# Reading a minibinder's interface with flagellin N-methylase

The surface of flagellin N-methylase covered by this binder combines a stretch of largely nonpolar strands, a neighbouring helix bearing tryptophan and leucine, and loops that mix aromatic and charged side chains. An 88-residue minibinder with four helices lay across all three.

Target sequence: MSLLIKETQLQRIIRKTGRNPVQCKCSLCKQQCHTPCLGTPQDILKIIEAGYKDRLAATEWYAGMIMGVIDIPVPMIQAKQEGDWCTFFKDGLCELHDSGLKPTEGKLSHHSIRIDNFKPSKSISWNVAKEWLNEENDEYILKICQAFNE

Starting binder sequence: MAEVIRLAAQIRELLRRISPEERFLPVYLLSRRILRLLSDDDIDEAMHLAAELLGVDVDAEGETDDAIFHEISRKTPEAVRAFDRAEQ

Backbone model:
Amino acid sequence: MSLLIKETQLQRIIRKTGRNPVQCKCSLCKQQCHTPCLGTPQDILKIIEAGYKDRLAATEWYAGMIMGVIDIPVPMIQAKQEGDWCTFFKDGLCELHDSGLKPTEGKLSHHSIRIDNFKPSKSISWNVAKEWLNEENDEYILKICQAFNE
Amino acid sequence: MAEVIRLAAQIRELLRRISPEERFLPVYLLSRRILRLLSDDDIDEAMHLAAELLGVDVDAEGETDDAIFHEISRKTPEAVRAFDRAEQ
Repeated sequence: MSLLIKETQLQRIIRKTGRNPVQCKCSLCKQQCHTPCLGTPQDILKIIEAGYKDRLAATEWYAGMIMGVIDIPVPMIQAKQEGDWCTFFKDGLCELHDSGLKPTEGKLSHHSIRIDNFKPSKSISWNVAKEWLNEENDEYILKICQAFNE
Repeated sequence: MAEVIRLAAQIRELLRRISPEERFLPVYLLSRRILRLLSDDDIDEAMHLAAELLGVDVDAEGETDDAIFHEISRKTPEAVRAFDRAEQ
């Protein structure tokens, strides 16, 4: 048994953002569920293992305009969008809620703290994207790629 | 910064050449190299500039930082295509 327990992708995001996990149905949290929530590689692998692979798709987020002139795509896997809605958003509810499979953006409070100015480095969205770019998560990335390349 | 620009050009060329099939891994590896060169302060400054260029209101009442980030990300591909067309 290790004296240190390895910090999970979710725990790292909680620490870096200061956002807490909540079971919240406020308008901001419901609005987040209308479109696909960003999930870490661990979140996505769990969704695949639960049998939902066909409702996921490769997508790209762009960090390049973050630098003002350079587009840098951040490839991620995300729930498919069906029209204006996330594929998992049915009849005003997220299908992943009761199973505990909601991606990190769907698990953490979006209404908890808003600082005086926009601070992207503290956002859930950016910190999820960083987990996809983090070399420590390569084993999750490889398993996800294998699942989509069969 | 010169390396960041060079790597970004490689990503644009790769995306132009590769069909709409899955090319997740090559783009991912290049983006990882670029973003290792950037600090959190670099990201904060770049995202504020991006919001300005895209006309996204970062002070919009009732919006979360994540909603603003999603809006910037959603608008970026069209802005890049418009910029590329103007350079022709």

All structures and effects on binding described here were predicted by computer, and none was measured in a laboratory. In each trial, a script applied one or two mutations to the incumbent, the best design up to that point, and the variant was compared with it. Mutations always refer to the binder.

## The aromatic loop and the fourth helix

Trial 1 combined Val58Trp/Ile68Leu, which on this prediction would make binding about the same. Both original side chains rested against the target's Phe118. The tryptophan kept that contact and reached the target's Pro120, while the leucine left the ring and only grazed the target's Arg114. Gain and loss may have cancelled, and the starting design remained the incumbent.

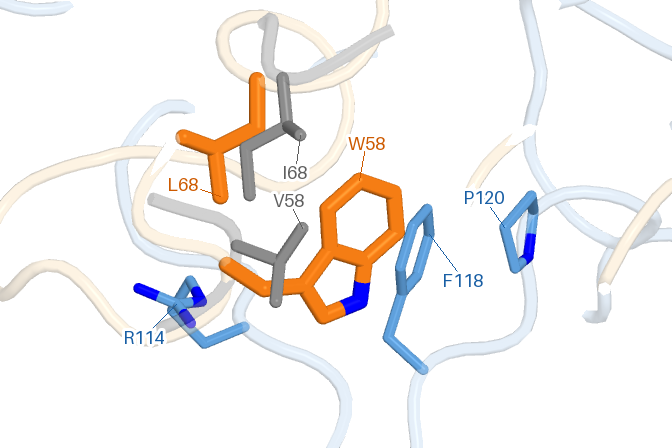
Val58Trp/Ile68Leu beside target Arg114, Phe118 and Pro120, with old side chains in gray, new ones in orange and target residues in blue. Here and below, any dashes link polar atoms that lie close in one sampled model; some don't hold up in repeat predictions, and the text doesn't count them.

Trial 2 introduced Pro77Gly/Phe83Arg, which in silico should raise affinity. Binder Phe83 had no steady partner, whereas arginine formed a salt bridge with the target's Asp71. Glycine gave up most of the proline's contact with the target's Tyr62. The new charge pair is a plausible cause, though removing a proline from the fourth helix could also have mattered. Both mutations were carried forward.

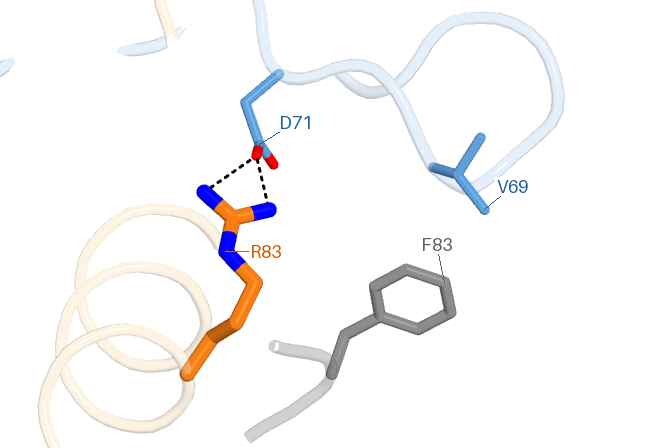
Phe83Arg near target Val69 and Asp71, with the old binder laid onto the new pose.

In trial 3, the Ile72Tyr variant's predicted grip was looser than the incumbent's. The isoleucine had leaned on the target's Phe118, but tyrosine lost that contact and merely brushed the target's Met65. A compact aliphatic side chain apparently fitted beside the ring better than a long, polar-tipped aromatic one, and isoleucine stayed.

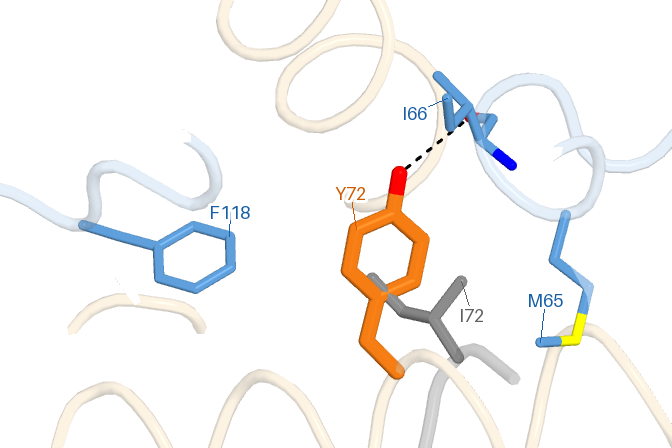
Ile72Tyr with target Met65, Ile66 and Phe118.

The Leu38Lys/Phe69Arg change in trial 4 hurt modelled binding and was dropped. Lysine retained the leucine's contact with target Ile66 and added target Met67. Arginine stayed against the target's Trp61 and hydrogen-bonded to its Ser125, but lost the phenylalanine's contact with target Trp126. Placing a charge among aromatic rings may have been costly, although neither mutation was tested alone.

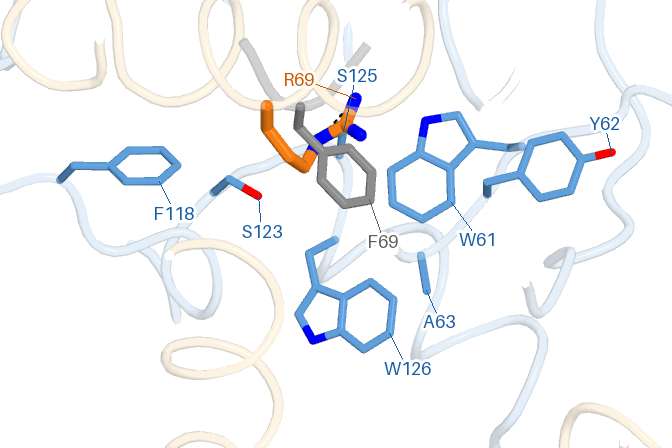
Phe69Arg among target Trp61, Ser125 and Trp126.

## The second helix and the target's tryptophans

Trial 5 paired Val27Thr/Ser31Tyr, predicted to leave binding much as it was. Threonine lost the valine's contacts with target Pro73 and Pro75. Tyrosine covered those prolines and the target's Ile72, but surrendered the serine's hydrogen bond to the Pro73 backbone. One position seems to have taken over the other's packing, and the incumbent stood.

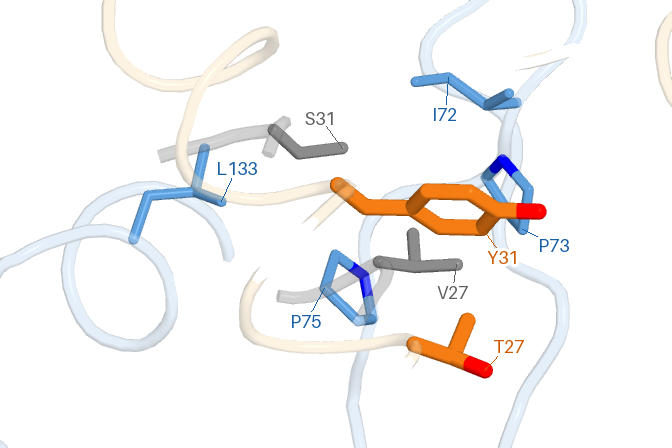
Ser31Tyr and Val27Thr alongside target Ile72, Pro73, Pro75 and Leu133.

In trial 6, Arg32Trp/Val58Trp lowered affinity in silico and was set aside. Tryptophan at binder position 32 still met the target's Leu133, but lost the arginine's salt bridge to target Asp138 and its contact with target Glu135. The other tryptophan again touched target Phe118 and Pro120. Since that mutation had been tolerated in trial 1, suspicion falls on the missing arginine.

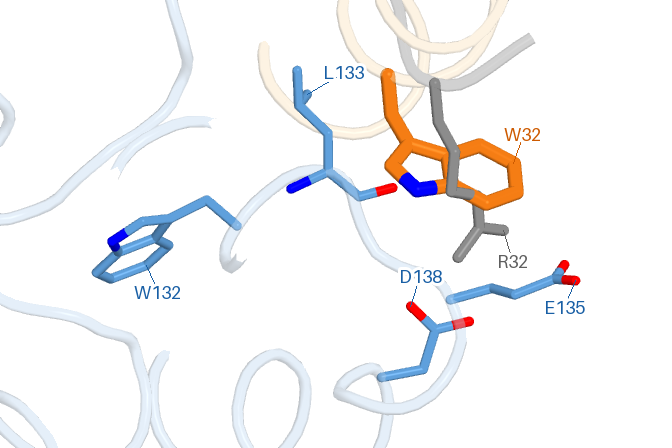
Arg32Trp facing target Leu133, Glu135 and Asp138.

Trial 7 made Ile43Glu/Asp65Leu, and the variant's computed hold on the target was looser. Glutamate added a hydrogen bond to target Trp126, which isoleucine had simply rested against, and a salt bridge to target Lys130. Leucine touched more of the loop around target Phe118 than aspartate had. However, the whole binder shifted, losing contacts with target Ile66, Pro73 and Met76. Those losses may have outweighed the local gains, and the pair was dropped.

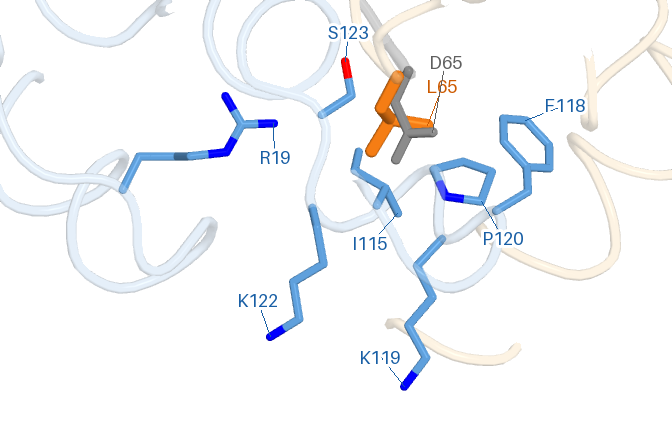
Asp65Leu beside target Ile115, Phe118, Lys119, Lys122 and Ser123.

The Leu35Val/Phe69Val change in trial 8 helped predicted binding. At binder position 35, valine kept target Trp126 and Leu133 while releasing Lys130. At position 69, it kept target Trp61 and Ser125 and exchanged Trp126 for Phe118 and Pro120. Smaller nonpolar side chains may have let the helices settle more comfortably, though the credit cannot be divided. This variant became the incumbent.

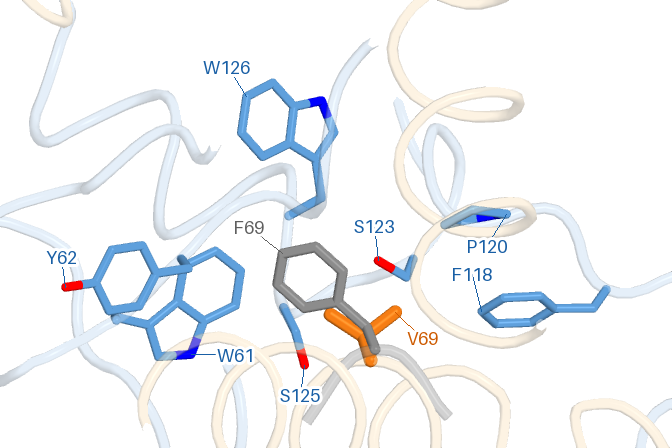
Phe69Val among target Trp61, Phe118, Pro120, Ser125 and Trp126.

Trial 9 tested Phe24Tyr, which on this prediction would make binding weaker. The phenylalanine sat in a hydrophobic pocket formed by the target's Pro75, Met76, Ile77, Trp132 and Cys145, of which tyrosine retained only Pro75. A buried hydroxyl needs both room and a hydrogen-bond partner, and this pocket probably could not accommodate one. Phenylalanine stayed.

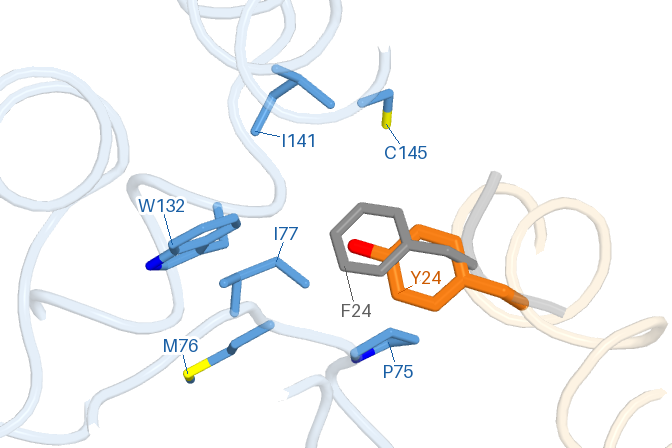
Phe24Tyr with target Pro75, Met76, Ile77, Trp132 and Cys145.

Trial 10 brought Arg32Leu/Leu49Tyr, which in silico should lower affinity sharply. Leucine at binder position 32 kept only target Leu133, losing the salt bridge to target Asp138 just as tryptophan had. Tyrosine at position 49 stayed against target Gly68 but left Met67. The rejected pair again suggested that this acidic patch favors a positive charge, though the tyrosine may share the blame.

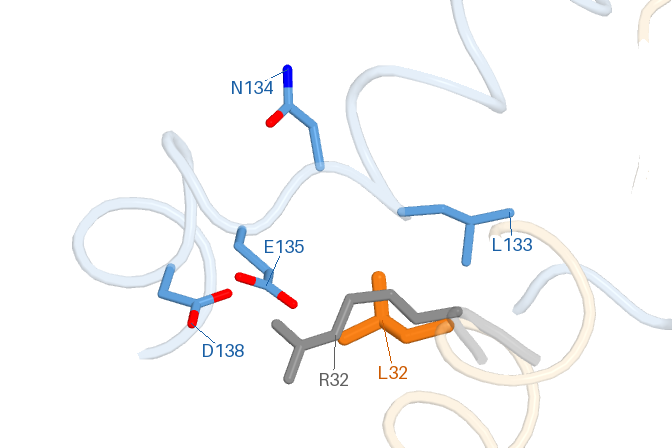
Arg32Leu facing target Leu133, Glu135 and Asp138.

## Polar contacts along the fourth helix

In trial 11, the Thr76Ser/Val80His variant's modelled grip was looser, so the incumbent remained. Serine, lacking threonine's methyl group, kept the target's Tyr62 but lost its Met65. Histidine only skimmed target Tyr62 and Asp71, where valine had sat closely. Both mutations thinned the packing against the target's strands, and either could account for the decline.

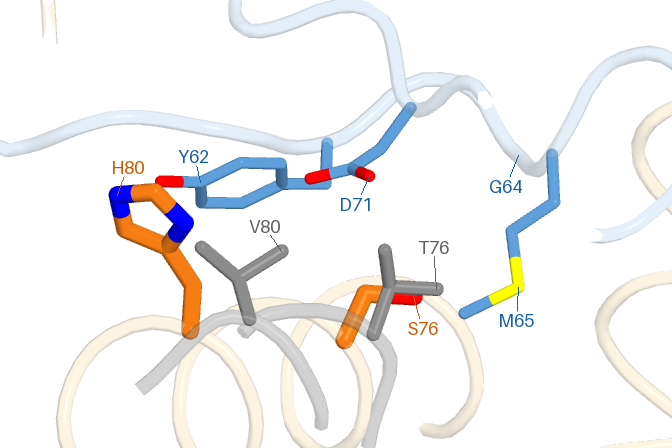
Thr76Ser/Val80His near target Tyr62, Met65 and Asp71.

The Asp66Tyr change in trial 12 hurt computed binding and was discarded. Despite lying near the like-charged target Glu105, the aspartate formed a salt bridge with target Arg19 and hydrogen bonds with target His110, Ser125 and the nearby backbone. Tyrosine instead bonded to the backbone of target Gln32 and Thr35, apparently a poor substitute for the network around a short carboxylate.

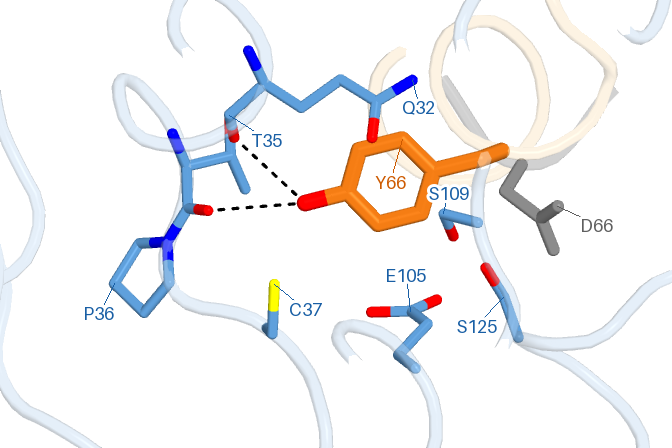
Asp66Tyr with target Gln32, Thr35, Glu105 and Ser125.

Trial 13 tried Thr76Tyr, which was predicted to make binding weaker. Tyrosine kept the threonine's contacts with target Tyr62 and Met65, added target Gly64 and hydrogen-bonded to target Asp71, so the local contacts do not explain the result. Farther away, binder Phe24 lost target Ile77 and Trp132, hinting that the bulk disturbed the fit elsewhere. Threonine was retained.

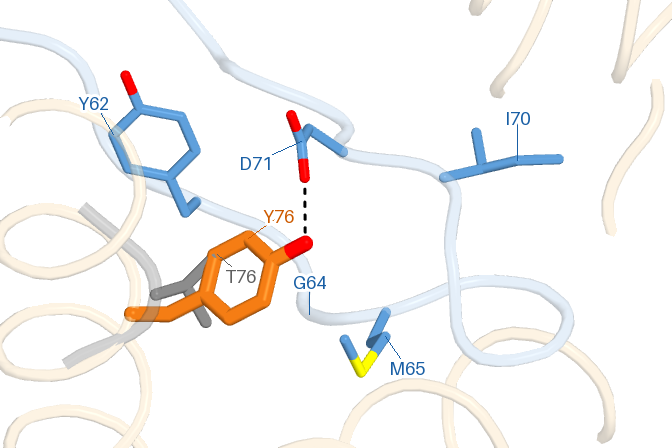
Thr76Tyr against target Tyr62, Gly64, Met65 and Asp71.

## The second and third helices

In trial 14, Met47Gly lowered affinity in silico and was not kept. Methionine had spanned the target's Ala63 and Pro120, linking a strand to a helix, whereas glycine made only faint contact with target Phe118 and Pro120. Removing the side chain probably left a gap, and glycine's flexibility may also have loosened the binder's third helix.

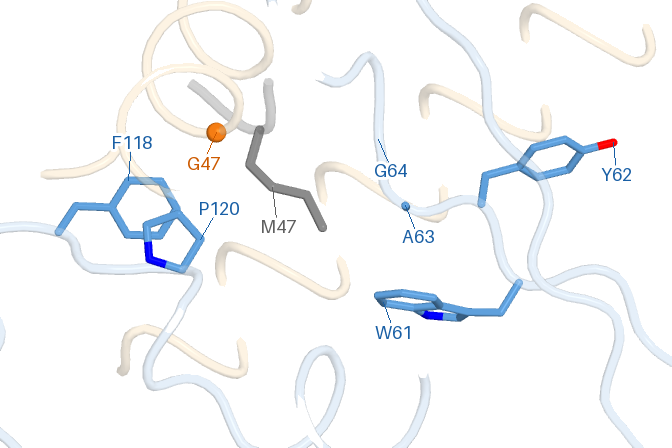
Met47Gly amid target Ala63, Phe118 and Pro120.

In trial 15, the Tyr28Arg/Met47Leu variant's expected grip was no tighter or looser than before. Arginine replaced the tyrosine's hydrogen bond to target Asp138 with a salt bridge, and traded packing against target Trp132 and Leu133 for backbone hydrogen bonds. Leucine preserved the methionine's contacts with target Ala63 and Pro120, consistent with a need for nonpolar bulk there. The incumbent was unchanged.

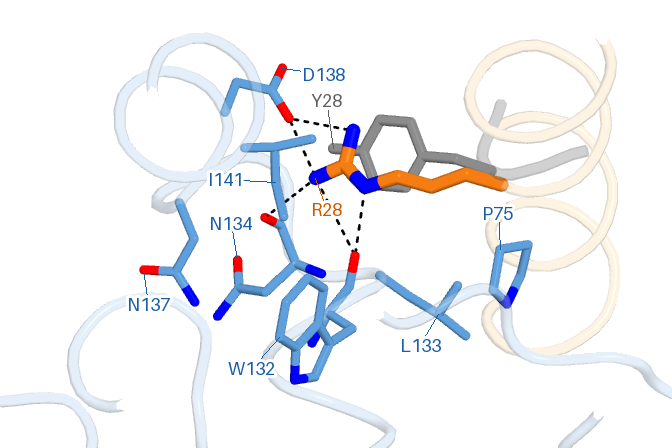
Tyr28Arg beside target Trp132, Leu133, Asn134, Asp138 and Ile141.

The Ile34Val change in trial 16 was roughly neutral for predicted binding. Both side chains lay against the target's Ile72, so the extra carbon of isoleucine seemed to contribute little to this hydrophobic contact. With no clear gain, the mutation was not carried forward.

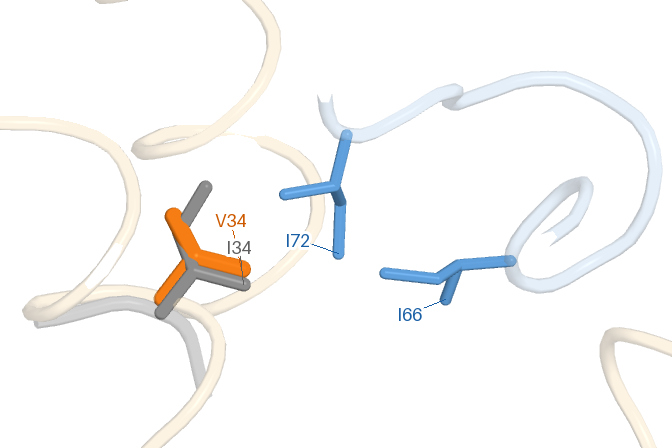
Ile34Val next to target Ile66 and Ile72.

## From the target's Phe118 across to its strands

Trial 17 made His48Ile, which on this prediction would make binding stronger, and it joined the incumbent. Histidine had touched target Phe118 and hydrogen-bonded to its backbone, while isoleucine kept only the packing. Nearby, binder Asp44 gained contact with target Lys119, and binder Ala46 with target Gly64 and Met65. A nonpolar neighbour for the ring may have seated the third helix better, even though binder Asp66 lost some hydrogen bonds.

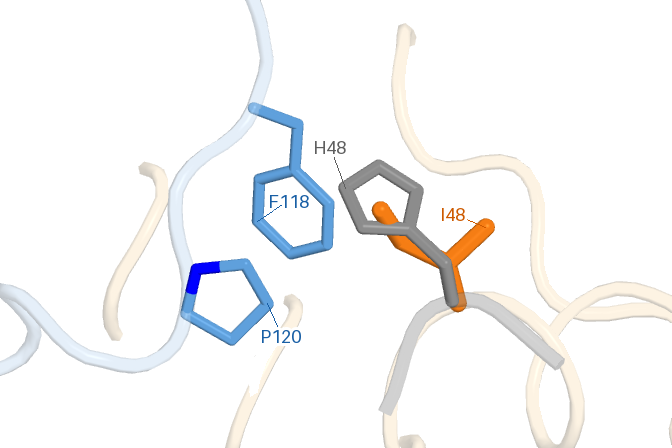
His48Ile beside target Phe118 and Pro120.

Trial 18 tested Val69Tyr, which in silico should lower affinity greatly. Tyrosine reached the target's Trp126 and hydrogen-bonded to its Ala63 backbone, but abandoned the valine's contacts with target Phe118, Pro120 and Ser123. Together with the earlier phenylalanine and arginine variants, this suggested that large side chains fit the site poorly. Valine stayed.

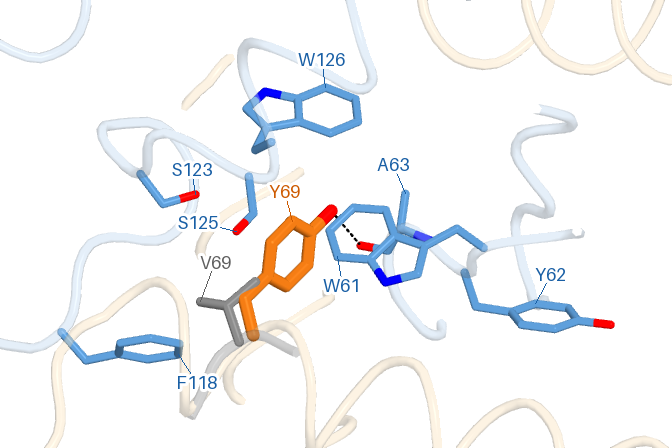
Val69Tyr among target Trp61, Ala63, Phe118, Ser125 and Trp126.

In trial 19, the Met1Ile/Ser31Phe variant's predicted grip was far looser, and it was rejected. Isoleucine lost the methionine's contacts with target Ile66 and Met67. Phenylalanine spread over target Ile70, Ile72, Val74 and Pro75, but forfeited the serine's hydrogen bond to the backbone of target Pro73. Because tyrosine had been tolerated here alongside Val27Thr, neither ring size nor the lost bond explains the drop alone, and the accompanying mutations may have mattered.

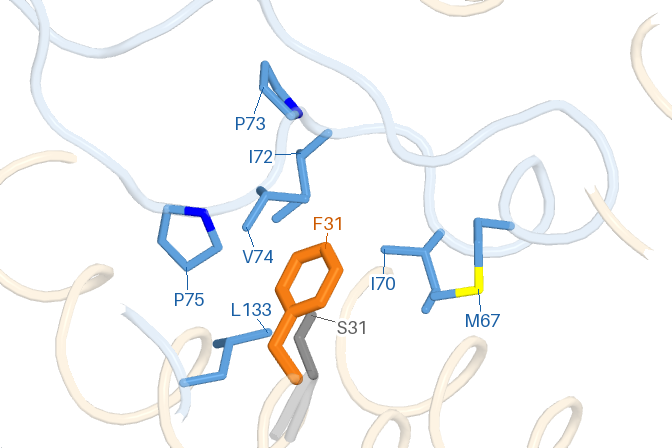
Ser31Phe against target Ile70, Ile72, Pro73, Val74, Pro75 and Leu133.

## The whole interface

The best design overall was the incumbent from trial 17, carrying Leu35Val/His48Ile/Phe69Val/Pro77Gly/Phe83Arg. It ranked far above the starting design in predicted binding, and its interface was modelled with confidence.

Final binder sequence: MAEVIRLAAQIRELLRRISPEERFLPVYLLSRRIVRLLSDDDIDEAMILAAELLGVDVDAEGETDDAIVHEISRKTGEAVRARDRAEQ

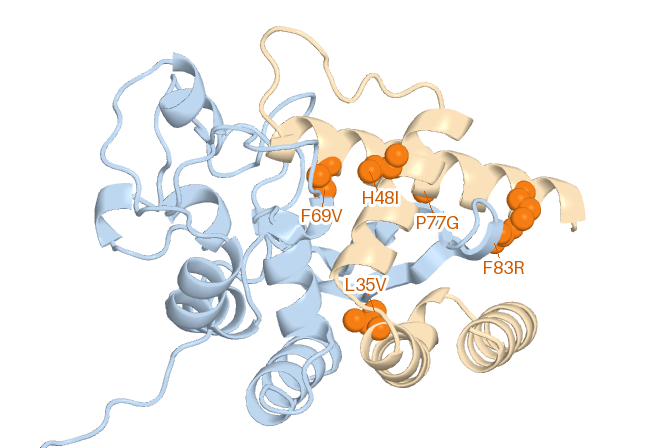
The final complex, with the target in pale blue, the binder in pale orange and side chains that differ from the start as orange spheres.

The predictions favor a binder whose nonpolar side chains are matched in size to this surface. On the binder, that means phenylalanine at 24 for the pocket beside target Trp132, methionine or perhaps leucine at 47, and compact aliphatic residues at 48, 69 and 72 around target Phe118. Valine appears sufficient at binder positions 34 and 35, and threonine suits 76.

Around that core, the predictions favor complementary charges: binder Asp66 for target Arg19 and, on the evidence of paired mutations, binder Arg32 for target Asp138 and binder Arg83 for target Asp71. They argue against removing those charges, emptying binder position 47, or placing tyrosine at 24, 66, 69, 72 or 76. Extra contacts from a larger side chain were often accompanied by losses elsewhere, so the modelled preference is for residues that fill their own site while leaving the rest of the interface seated.